Reshaping a nanobody against a bacterial DUF2203 family protein

The surface that this nanobody covered on its target, a bacterial DUF2203 family protein, ran from a largely hydrophobic helical face, across the edge of some strands, to a loop near the end of the chain. All structures and effects on binding described here came from computational prediction, and none was measured.

Target sequence: MSDERRRWSLETARALLPEVRARTERAVREFEALDAERRALAERSGAEASDDADEAGDDAAPAADEDAFDAGDERARVEARLRACISRWVREMEALGLEVKGAWLVDFDNGSGYYCWRWPEHDVAHFHGYDEGFASRVRIQ

Starting nanobody, numbered sequentially rather than by an antibody scheme: QLQLVESGGGLVQAGGSMRLSCAASRNVSNYAMGWHRQAPGKQRELVAKIDNGETYYADSVKGRFTISRDNTKNTVYLQMNSLKVEDTAVYYCAAYVFSGLLSYWGQGTQVTVSS

The two are predicted to dock like this:
Amino acid sequence: MSDERRRWSLETARALLPEVRARTERAVREFEALDAERRALAERSGAEASDDADEAGDDAAPAADEDAFDAGDERARVEARLRACISRWVREMEALGLEVKGAWLVDFDNGSGYYCWRWPEHDVAHFHGYDEGFASRVRIQ
Amino acid sequence: QLQLVESGGGLVQAGGSMRLSCAASRNVSNYAMGWHRQAPGKQRELVAKIDNGETYYADSVKGRFTISRDNTKNTVYLQMNSLKVEDTAVYYCAAYVFSGLLSYWGQGTQVTVSS
């Protein structure tokens, strides 16, 4: 029953944007550093690309030497940190009253649709209706 | 937080058809969406996925199942035709962000195909 939705005018969305940009930039930089670490680990171990998340290994891997075991634990730790980074950013955007609609993409609900912003855009300059998305957004005059 | 609720499951005879629905609590037009299933004693498997107009189907369901979405209703569908006993499973709707590093899951709906 509580109405948790915030409503934004273009002016209030633009006024919040410096904080949104700063928080998003920190998250992006942390994500990129972790993702680079994950890719470096995958190259060293020769780990194959996993299928979709629902199929992660139903069979136990063959008993591997210590290096293979250590590499598997390290990958899991880095992936956990990637997920934590993303979840923190999502939580921060939602606490500001925004709706996360994709990677680094947030919407400001204005009562009739959304003002739409995606990192690293410098301003809130696009709009789309409630039944539309990023690809069909239009520039605000 | 995004919530997904599946519906449309139930009992159906082999050779029959069924449509599953997945209602999202907010706009999901920018999300990749998918259906997974888990049969008793088996691992959950991806059945169908739709991402920005591109679709994927597991080999076991190609030509029989069709995923679609209606963004005006924030709903994703799985049309299942020519059902087989081996299609019996709990079917889960999923939404994906960040190439699957963040995902949201429904509670599942049972589909039972009798011979």
């Amino acid at each position: 029953m509580s109405d948790e939705r915030r409503r934004w005018s273009l002016e209030t969305a633009r006024a919040l944007l410096p904080e949104v940009r700063a928080r998003t930039e920190r998250a992006v930089r942390e994500f990129e550093a972790l993702d680079a670490e994950r890719r470096a680990l995958a190259e060293r171990s020769g780990a194959e690309a996993s299928d979709d998340a629902d199929e992660a290994g139903d069979d136990a891997a063959p008993a591997a030497d210590e290096d293979a075991f250590d590499a598997g634990d390290e990958r899991a730790r880095v992936e956990a940190r990637l997920r934590a980074c993303i979840s923190r950013w999502v939580r921060e955007m939602e606490a500001l009253g925004l709706e996360v609609k994709g990677a680094w993409l947030v919407d400001f609900d204005n009562g009739s649709g959304y003002y739409c912003w995606r990192w690293p855009e410098h301003d809130v300059a696009h709009f789309h209706g409630y039944d539309e998305g990023f690809a069909s957004r239009v520039r605000i005059q | 937080q995004l919530q997904l609720v599946e519906s449309g499951g139930g009992l159906v005879q082999a050779g029959g058809s069924m449509r599953l629905s997945c209602a999202a609590s907010r706009n999901v037009s920018n999300y990749a969406m998918g259906w997974h299933r888990q049969a008793p004693g088996k691992q959950r498997e991806l059945v169908a996925k739709i991402d920005n107009g591109e679709t994927y189907y597991a080999d076991s369901v190609k030509g029989r199942f069709t995923i679609s979405r209606d963004n005006t209703k924030n709903t994703v569908y799985l049309q299942m035709n020519s059902l087989k006993v081996e299609d019996t499973a709990v079917y889960y709707c999923a939404a994906y962000v960040f190439s699957g590093l963040l995902s949201y899951w429904g509670q599942g709906t049972q589909v039972t195909v009798s011979s």

In the starting model, the binder's CDR3 loop gathered F98, L101 and L102 around target I86. Its CDR1 loop was more polar, with N27, N30 and Y31 hydrogen bonding to the target's backbone. This design served as the current lead until a variant overtook it.

The first variant combined R26Y and Y31T in CDR1 and came out far behind in the prediction. Binder R26 had formed a salt bridge with target E94, while binder Y31 had lain against target K101 and bonded to the backbone of target V100. The variant could not be placed reliably. Losing either the charge or the ring's reach could have been responsible.

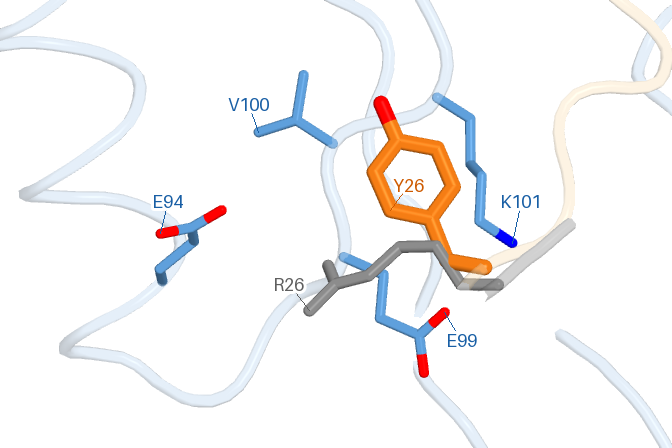
R26Y is overlaid on the earlier pose near target E94, E99, V100 and K101, with the old side chain gray, the new one orange and target residues blue. Each close-up shows one of several predicted models, with close polar atoms joined by dashes; the text follows the consensus of the predictions, so the two can differ.

Pairing N30L in CDR1 with L102W in CDR3 put the design behind the current lead. Binder N30 had touched target L105 and bonded to the backbone of target F134, and binder L102 had rested on target I86. No dependable pose emerged to distinguish the loss of a polar amide from the addition of a bulky ring.

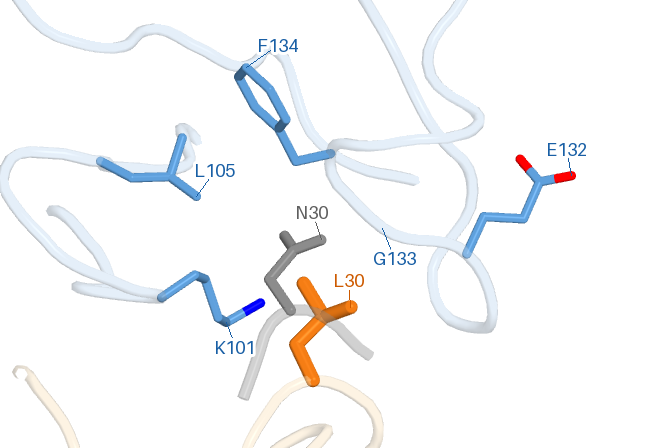
N30L is shown with target K101, L105, G133 and F134.

With F98I and L102F, both in CDR3, the prediction fell far behind. The ring of binder F98 had nestled among target I86, W89, A103 and W104, a space that a shorter, branched isoleucine might fill poorly. The binding geometry was uncertain, however, and the new ring at binder position 102 could also have contributed.

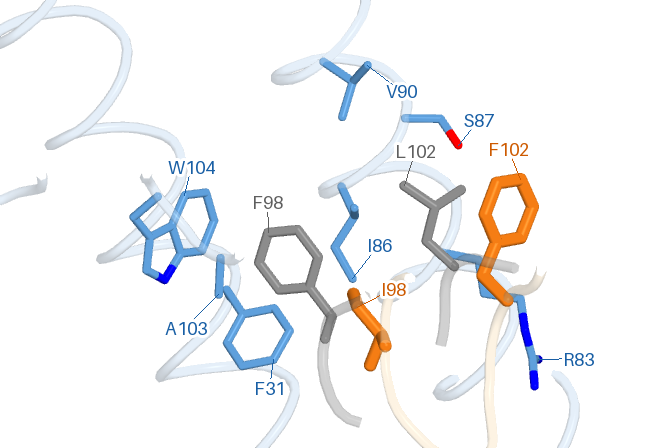
F98I and L102F are overlaid on the earlier pose beside target I86, V90, A103 and W104.

L102Y, made alone, came out ahead in the prediction. Where leucine had reached only target I86, tyrosine extended along the helix to S87 and V90, a partly polar patch that plausibly suited a ring with a hydroxyl. The binder also shifted: its Q1 met target E94, its N27 settled against target Y130, and its G100 backbone bonded to target R83, while its T72 left target D131. L102Y was carried forward.

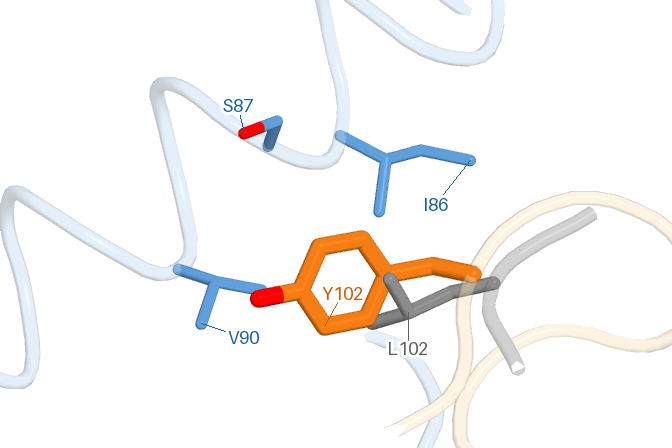
L102Y is shown with target I86, S87 and V90.

The CDR1 substitution N27E finished about level with the current lead and was not kept. Asparagine had bonded to target K101 and the backbone of target Y130, and had touched the target's Y114 and Y130. Glutamate retained only the packing against Y130. The contacts did not explain why those losses cost so little.

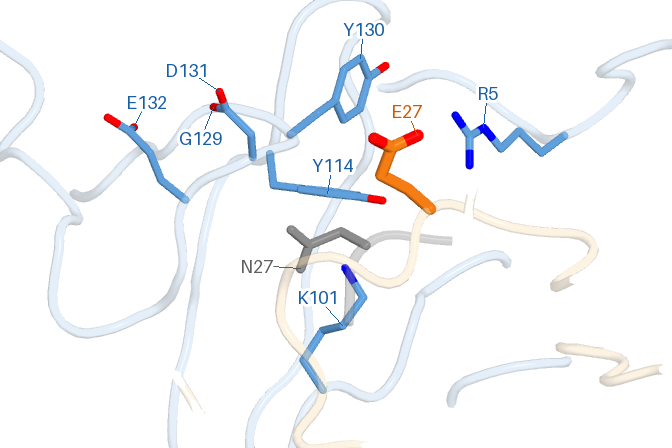
N27E is shown with target K101, Y114, Y130 and E132.

A variant carrying F98Y and S99F in CDR3 moved ahead in the prediction. As the pose adjusted, the ring at binder position 98 left target W89, A103 and W104 to lie against target F31 and I86, and binder V97 gained packing against target V100 and A103. Neither serine nor phenylalanine at binder position 99 made a lasting contact. Repacking around the tyrosine was a plausible cause, but the substitutions were not separated, and both entered the current lead.

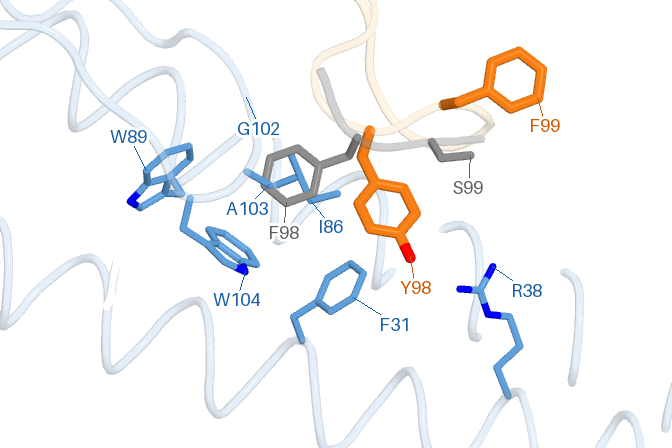
F98Y and S99F are shown with target F31, I86, W89 and A103.

Y102F left the design far behind in the prediction. Binder Y102 had spanned target I86, S87 and V90, and without its hydroxyl the nanobody had no trustworthy placement. This suggested that a ring alone was insufficient here, although no specific hydrogen bond was identified to account for the hydroxyl's value.

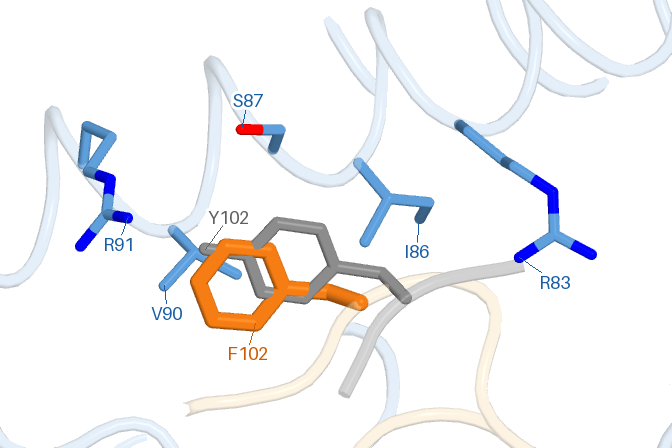
Y102F is shown with target I86, S87, V90 and R91.

Next came N27M in CDR1 with V97W in CDR3, and the pair trailed the current lead by a wide margin. Binder N27 had bonded to the backbone of target Y130 and E132. Binder V97 had fitted against target V100, G102 and A103, sharing a backbone hydrogen bond with A103. With the new pose unresolved, both crowding by tryptophan and the loss of the amide remained possible causes.

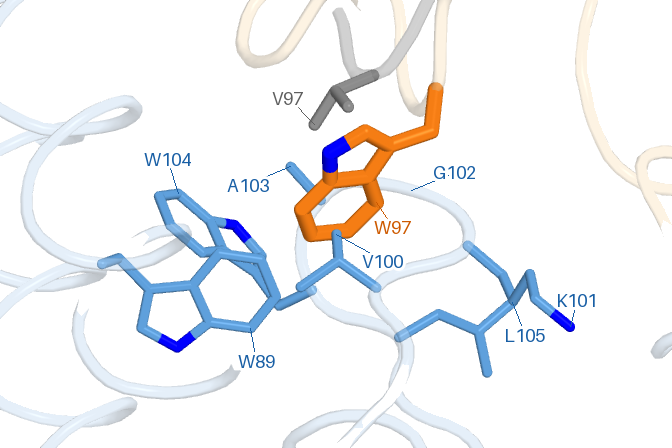
V97W is overlaid on the earlier pose among target V100, G102, A103 and W104.

Y102L, which restored the starting residue, came out far behind. Leucine again touched only target I86, giving up S87 and V90. The pose moved as well, so that binder R26 lost a salt bridge it had by then formed with target E99, and binder N27 lost its bond to the backbone of target E132. The CDR3 tyrosine thus appeared to help position CDR1 too.

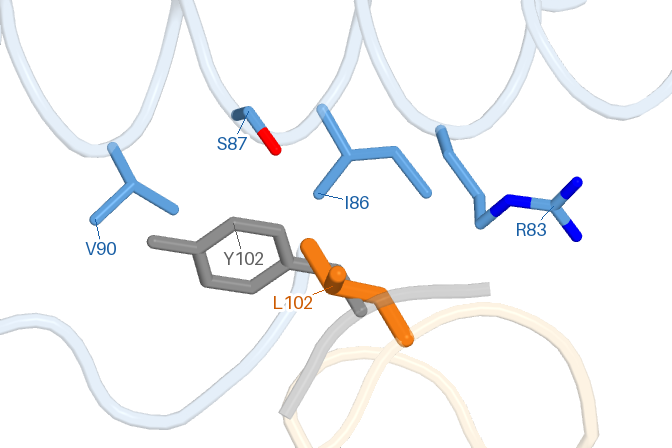
Y102L is shown with target R83, I86, S87 and V90.

The prediction placed V97H far behind the current lead. Valine had offered a compact hydrophobic surface to target V100, G102 and A103, just where the two backbones met. Histidine is larger and more polar and probably suited that close approach badly, though there was no reliable model of the complex to confirm it.

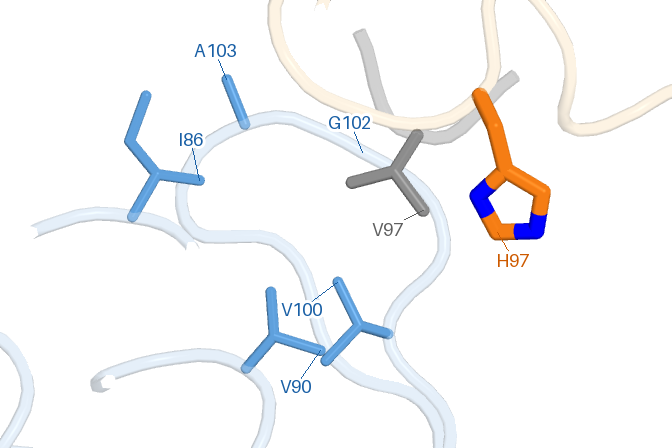
V97H is shown with target V100, G102 and A103.

At the end of CDR3, Y104F dropped the design far behind. Binder Y104 had hydrogen bonded to target E94, whereas phenylalanine found no steady partner. Binder V97 also lost its packing with target V100, and binder L101 its contacts with target R83. A hydroxyl donating to a carboxylate seemed to steady much of the loop.

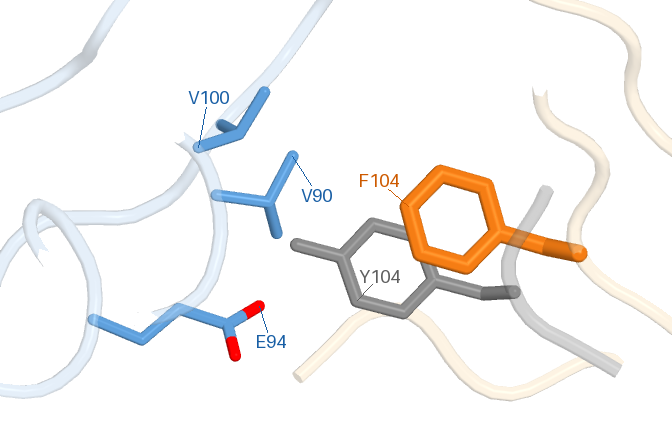
Y104F is shown with target V90, E94 and V100.

N52D in CDR2, together with the reversion Y98F, ended far behind in the prediction. Binder position 52 had no persistent contact before or after. Binder F98 returned to target W89, A103 and W104, while binder V97 slipped off target V100 and CDR1 exchanged some hydrogen bonds for others. This fitted a preference for tyrosine at binder position 98, but the added negative charge could not be excluded as a cause.

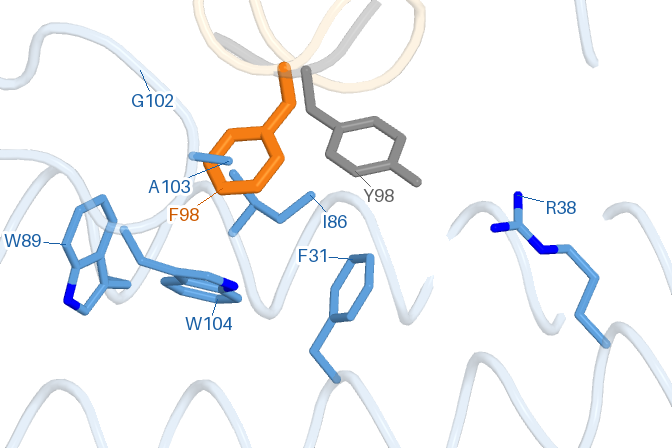
Y98F is shown with target F31, I86, W89, A103 and W104.

The Y104S variant lagged far behind the current lead. Serine kept a hydroxyl but did not keep the bond to target E94, presumably because it was too short. Farther away, binder R26 parted from target E99 and binder N27 from the backbone of target E132. Read alongside Y104F, this implied that the position needed both a donor and the length to deliver it.

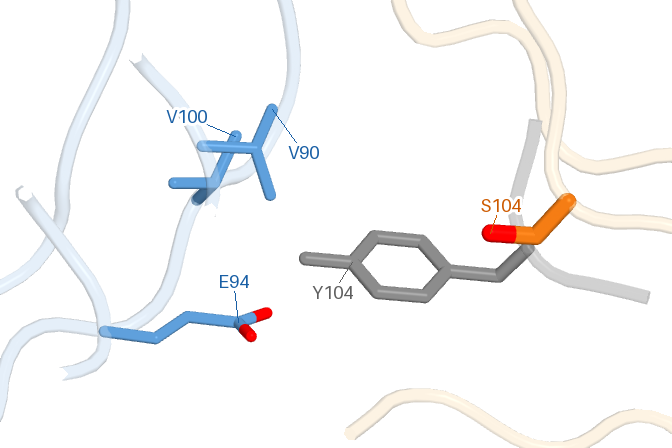
Y104S is shown with target V90, E94 and V100.

Combining Y98W with Y102L set the prediction far back. The two binder tyrosines had together covered target F31, I86, S87 and V90, and their replacements yielded no convincing pose. Because Y102L had been very costly alone, the result said little about tryptophan at binder position 98.

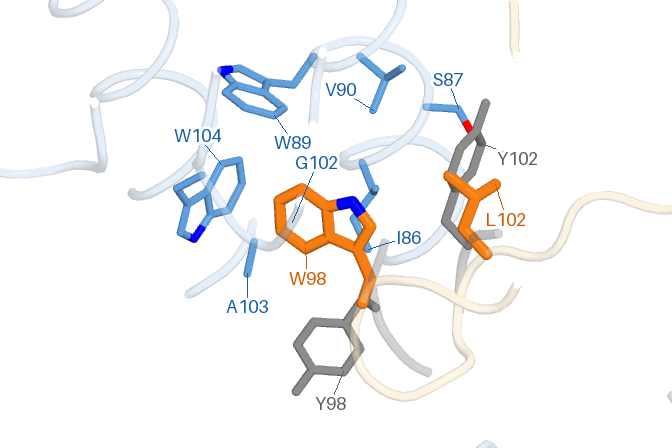
Y98W and Y102L are shown with target I86, S87, W89 and V90.

L101V in CDR3 came out far behind in the prediction. Binder L101 had reached among target F31, L82, R83 and I86, with its backbone bonded to R83. Valine is also hydrophobic, but it is shorter and branches nearer the backbone. It may have failed to reach into this helical patch, although its placement was too uncertain to tell.

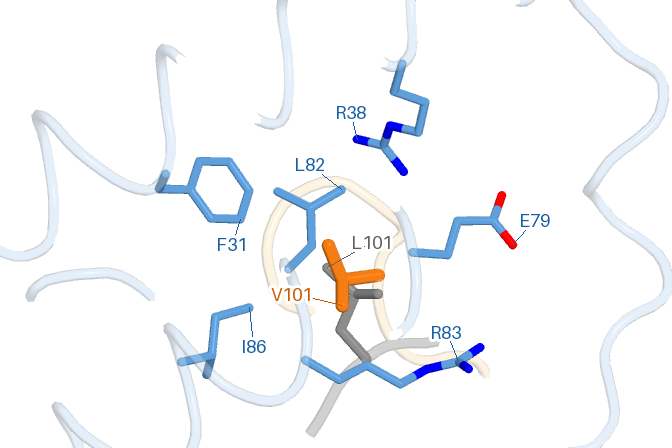
L101V is shown with target F31, L82, R83 and I86.

N30D in CDR1 pulled ahead in the prediction and joined the current lead. Asparagine had been touching target L105 and bonding to the backbone of target K101. Aspartate kept the L105 contact, lay against target G133 and F134, and bonded to the F134 backbone instead. A carboxylate is a good acceptor for backbone NH groups, and the closer fit to this loop may have outweighed the nearby negative charge of target D107.

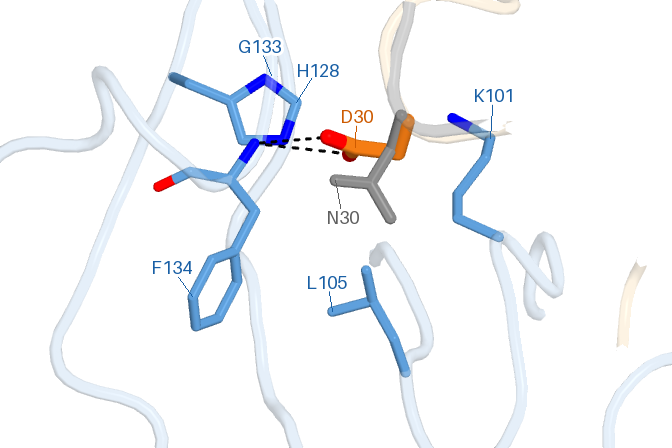
N30D is shown with target K101, L105, G133 and F134.

Built on that design, Y104M landed far behind. Methionine offered length but could not donate the hydrogen bond that binder Y104 had made to target E94. The complex was not modelled with confidence, yet the outcome agreed with those for phenylalanine and serine.

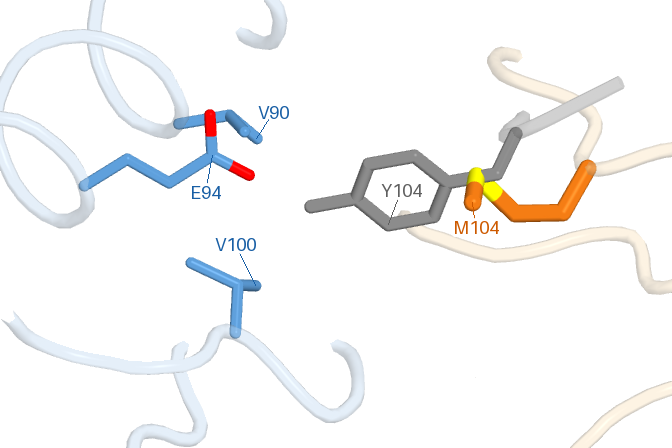
Y104M is shown with target V90, E94 and V100.

With V97S, the design fell far behind the current lead. Serine lacked the branched hydrocarbon that valine had pressed against target V100, G102 and A103, and no secure pose was found. Since a smaller residue had fared poorly as well as larger ones, the site probably called for hydrophobic filling of about valine's size.

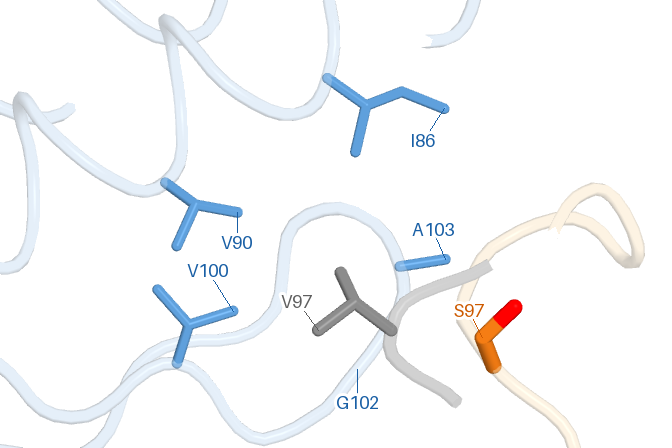
V97S is shown with target V100, G102 and A103.

The best design overall carried N30D, F98Y, S99F and L102Y, and it came out far ahead of the starting nanobody, with a confidently predicted interface.

Final sequence: QLQLVESGGGLVQAGGSMRLSCAASRNVSDYAMGWHRQAPGKQRELVAKIDNGETYYADSVKGRFTISRDNTKNTVYLQMNSLKVEDTAVYYCAAYVYFGLYSYWGQGTQVTVSS

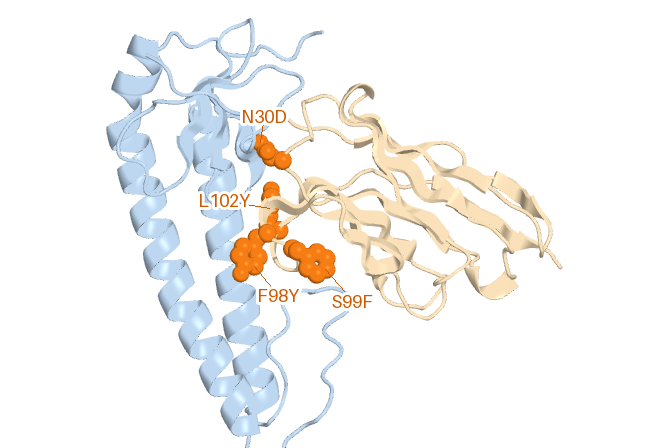
The whole final complex is shown with the target pale blue, the binder pale orange and the side chains that differ from the start as orange spheres.

Taken together, the predictions favored a binder whose CDR3 fitted closely over the target's helices and the neighboring strand. They favored a compact hydrophobic valine at binder position 97, where the backbones met, and a leucine at 101 to reach target F31, L82 and R83. Tyrosine was preferred at binder position 102, lying along target I86, S87 and V90, and at binder position 104, bonding to target E94. Binder Y98, against target F31 and I86, was also favored, though it arrived with F99 and was never tested alone.

In CDR1, the predictions favored polar groups facing the target's backbone, particularly aspartate at binder position 30, while position 27 tolerated glutamate. Replacing binder R26 and Y31 together was strongly disfavored. So were removing the hydroxyl from binder Y102 or Y104, shortening binder L101, and putting a polar residue at binder position 97. On this surface, even substitutions usually considered conservative carried large costs in predicted binding.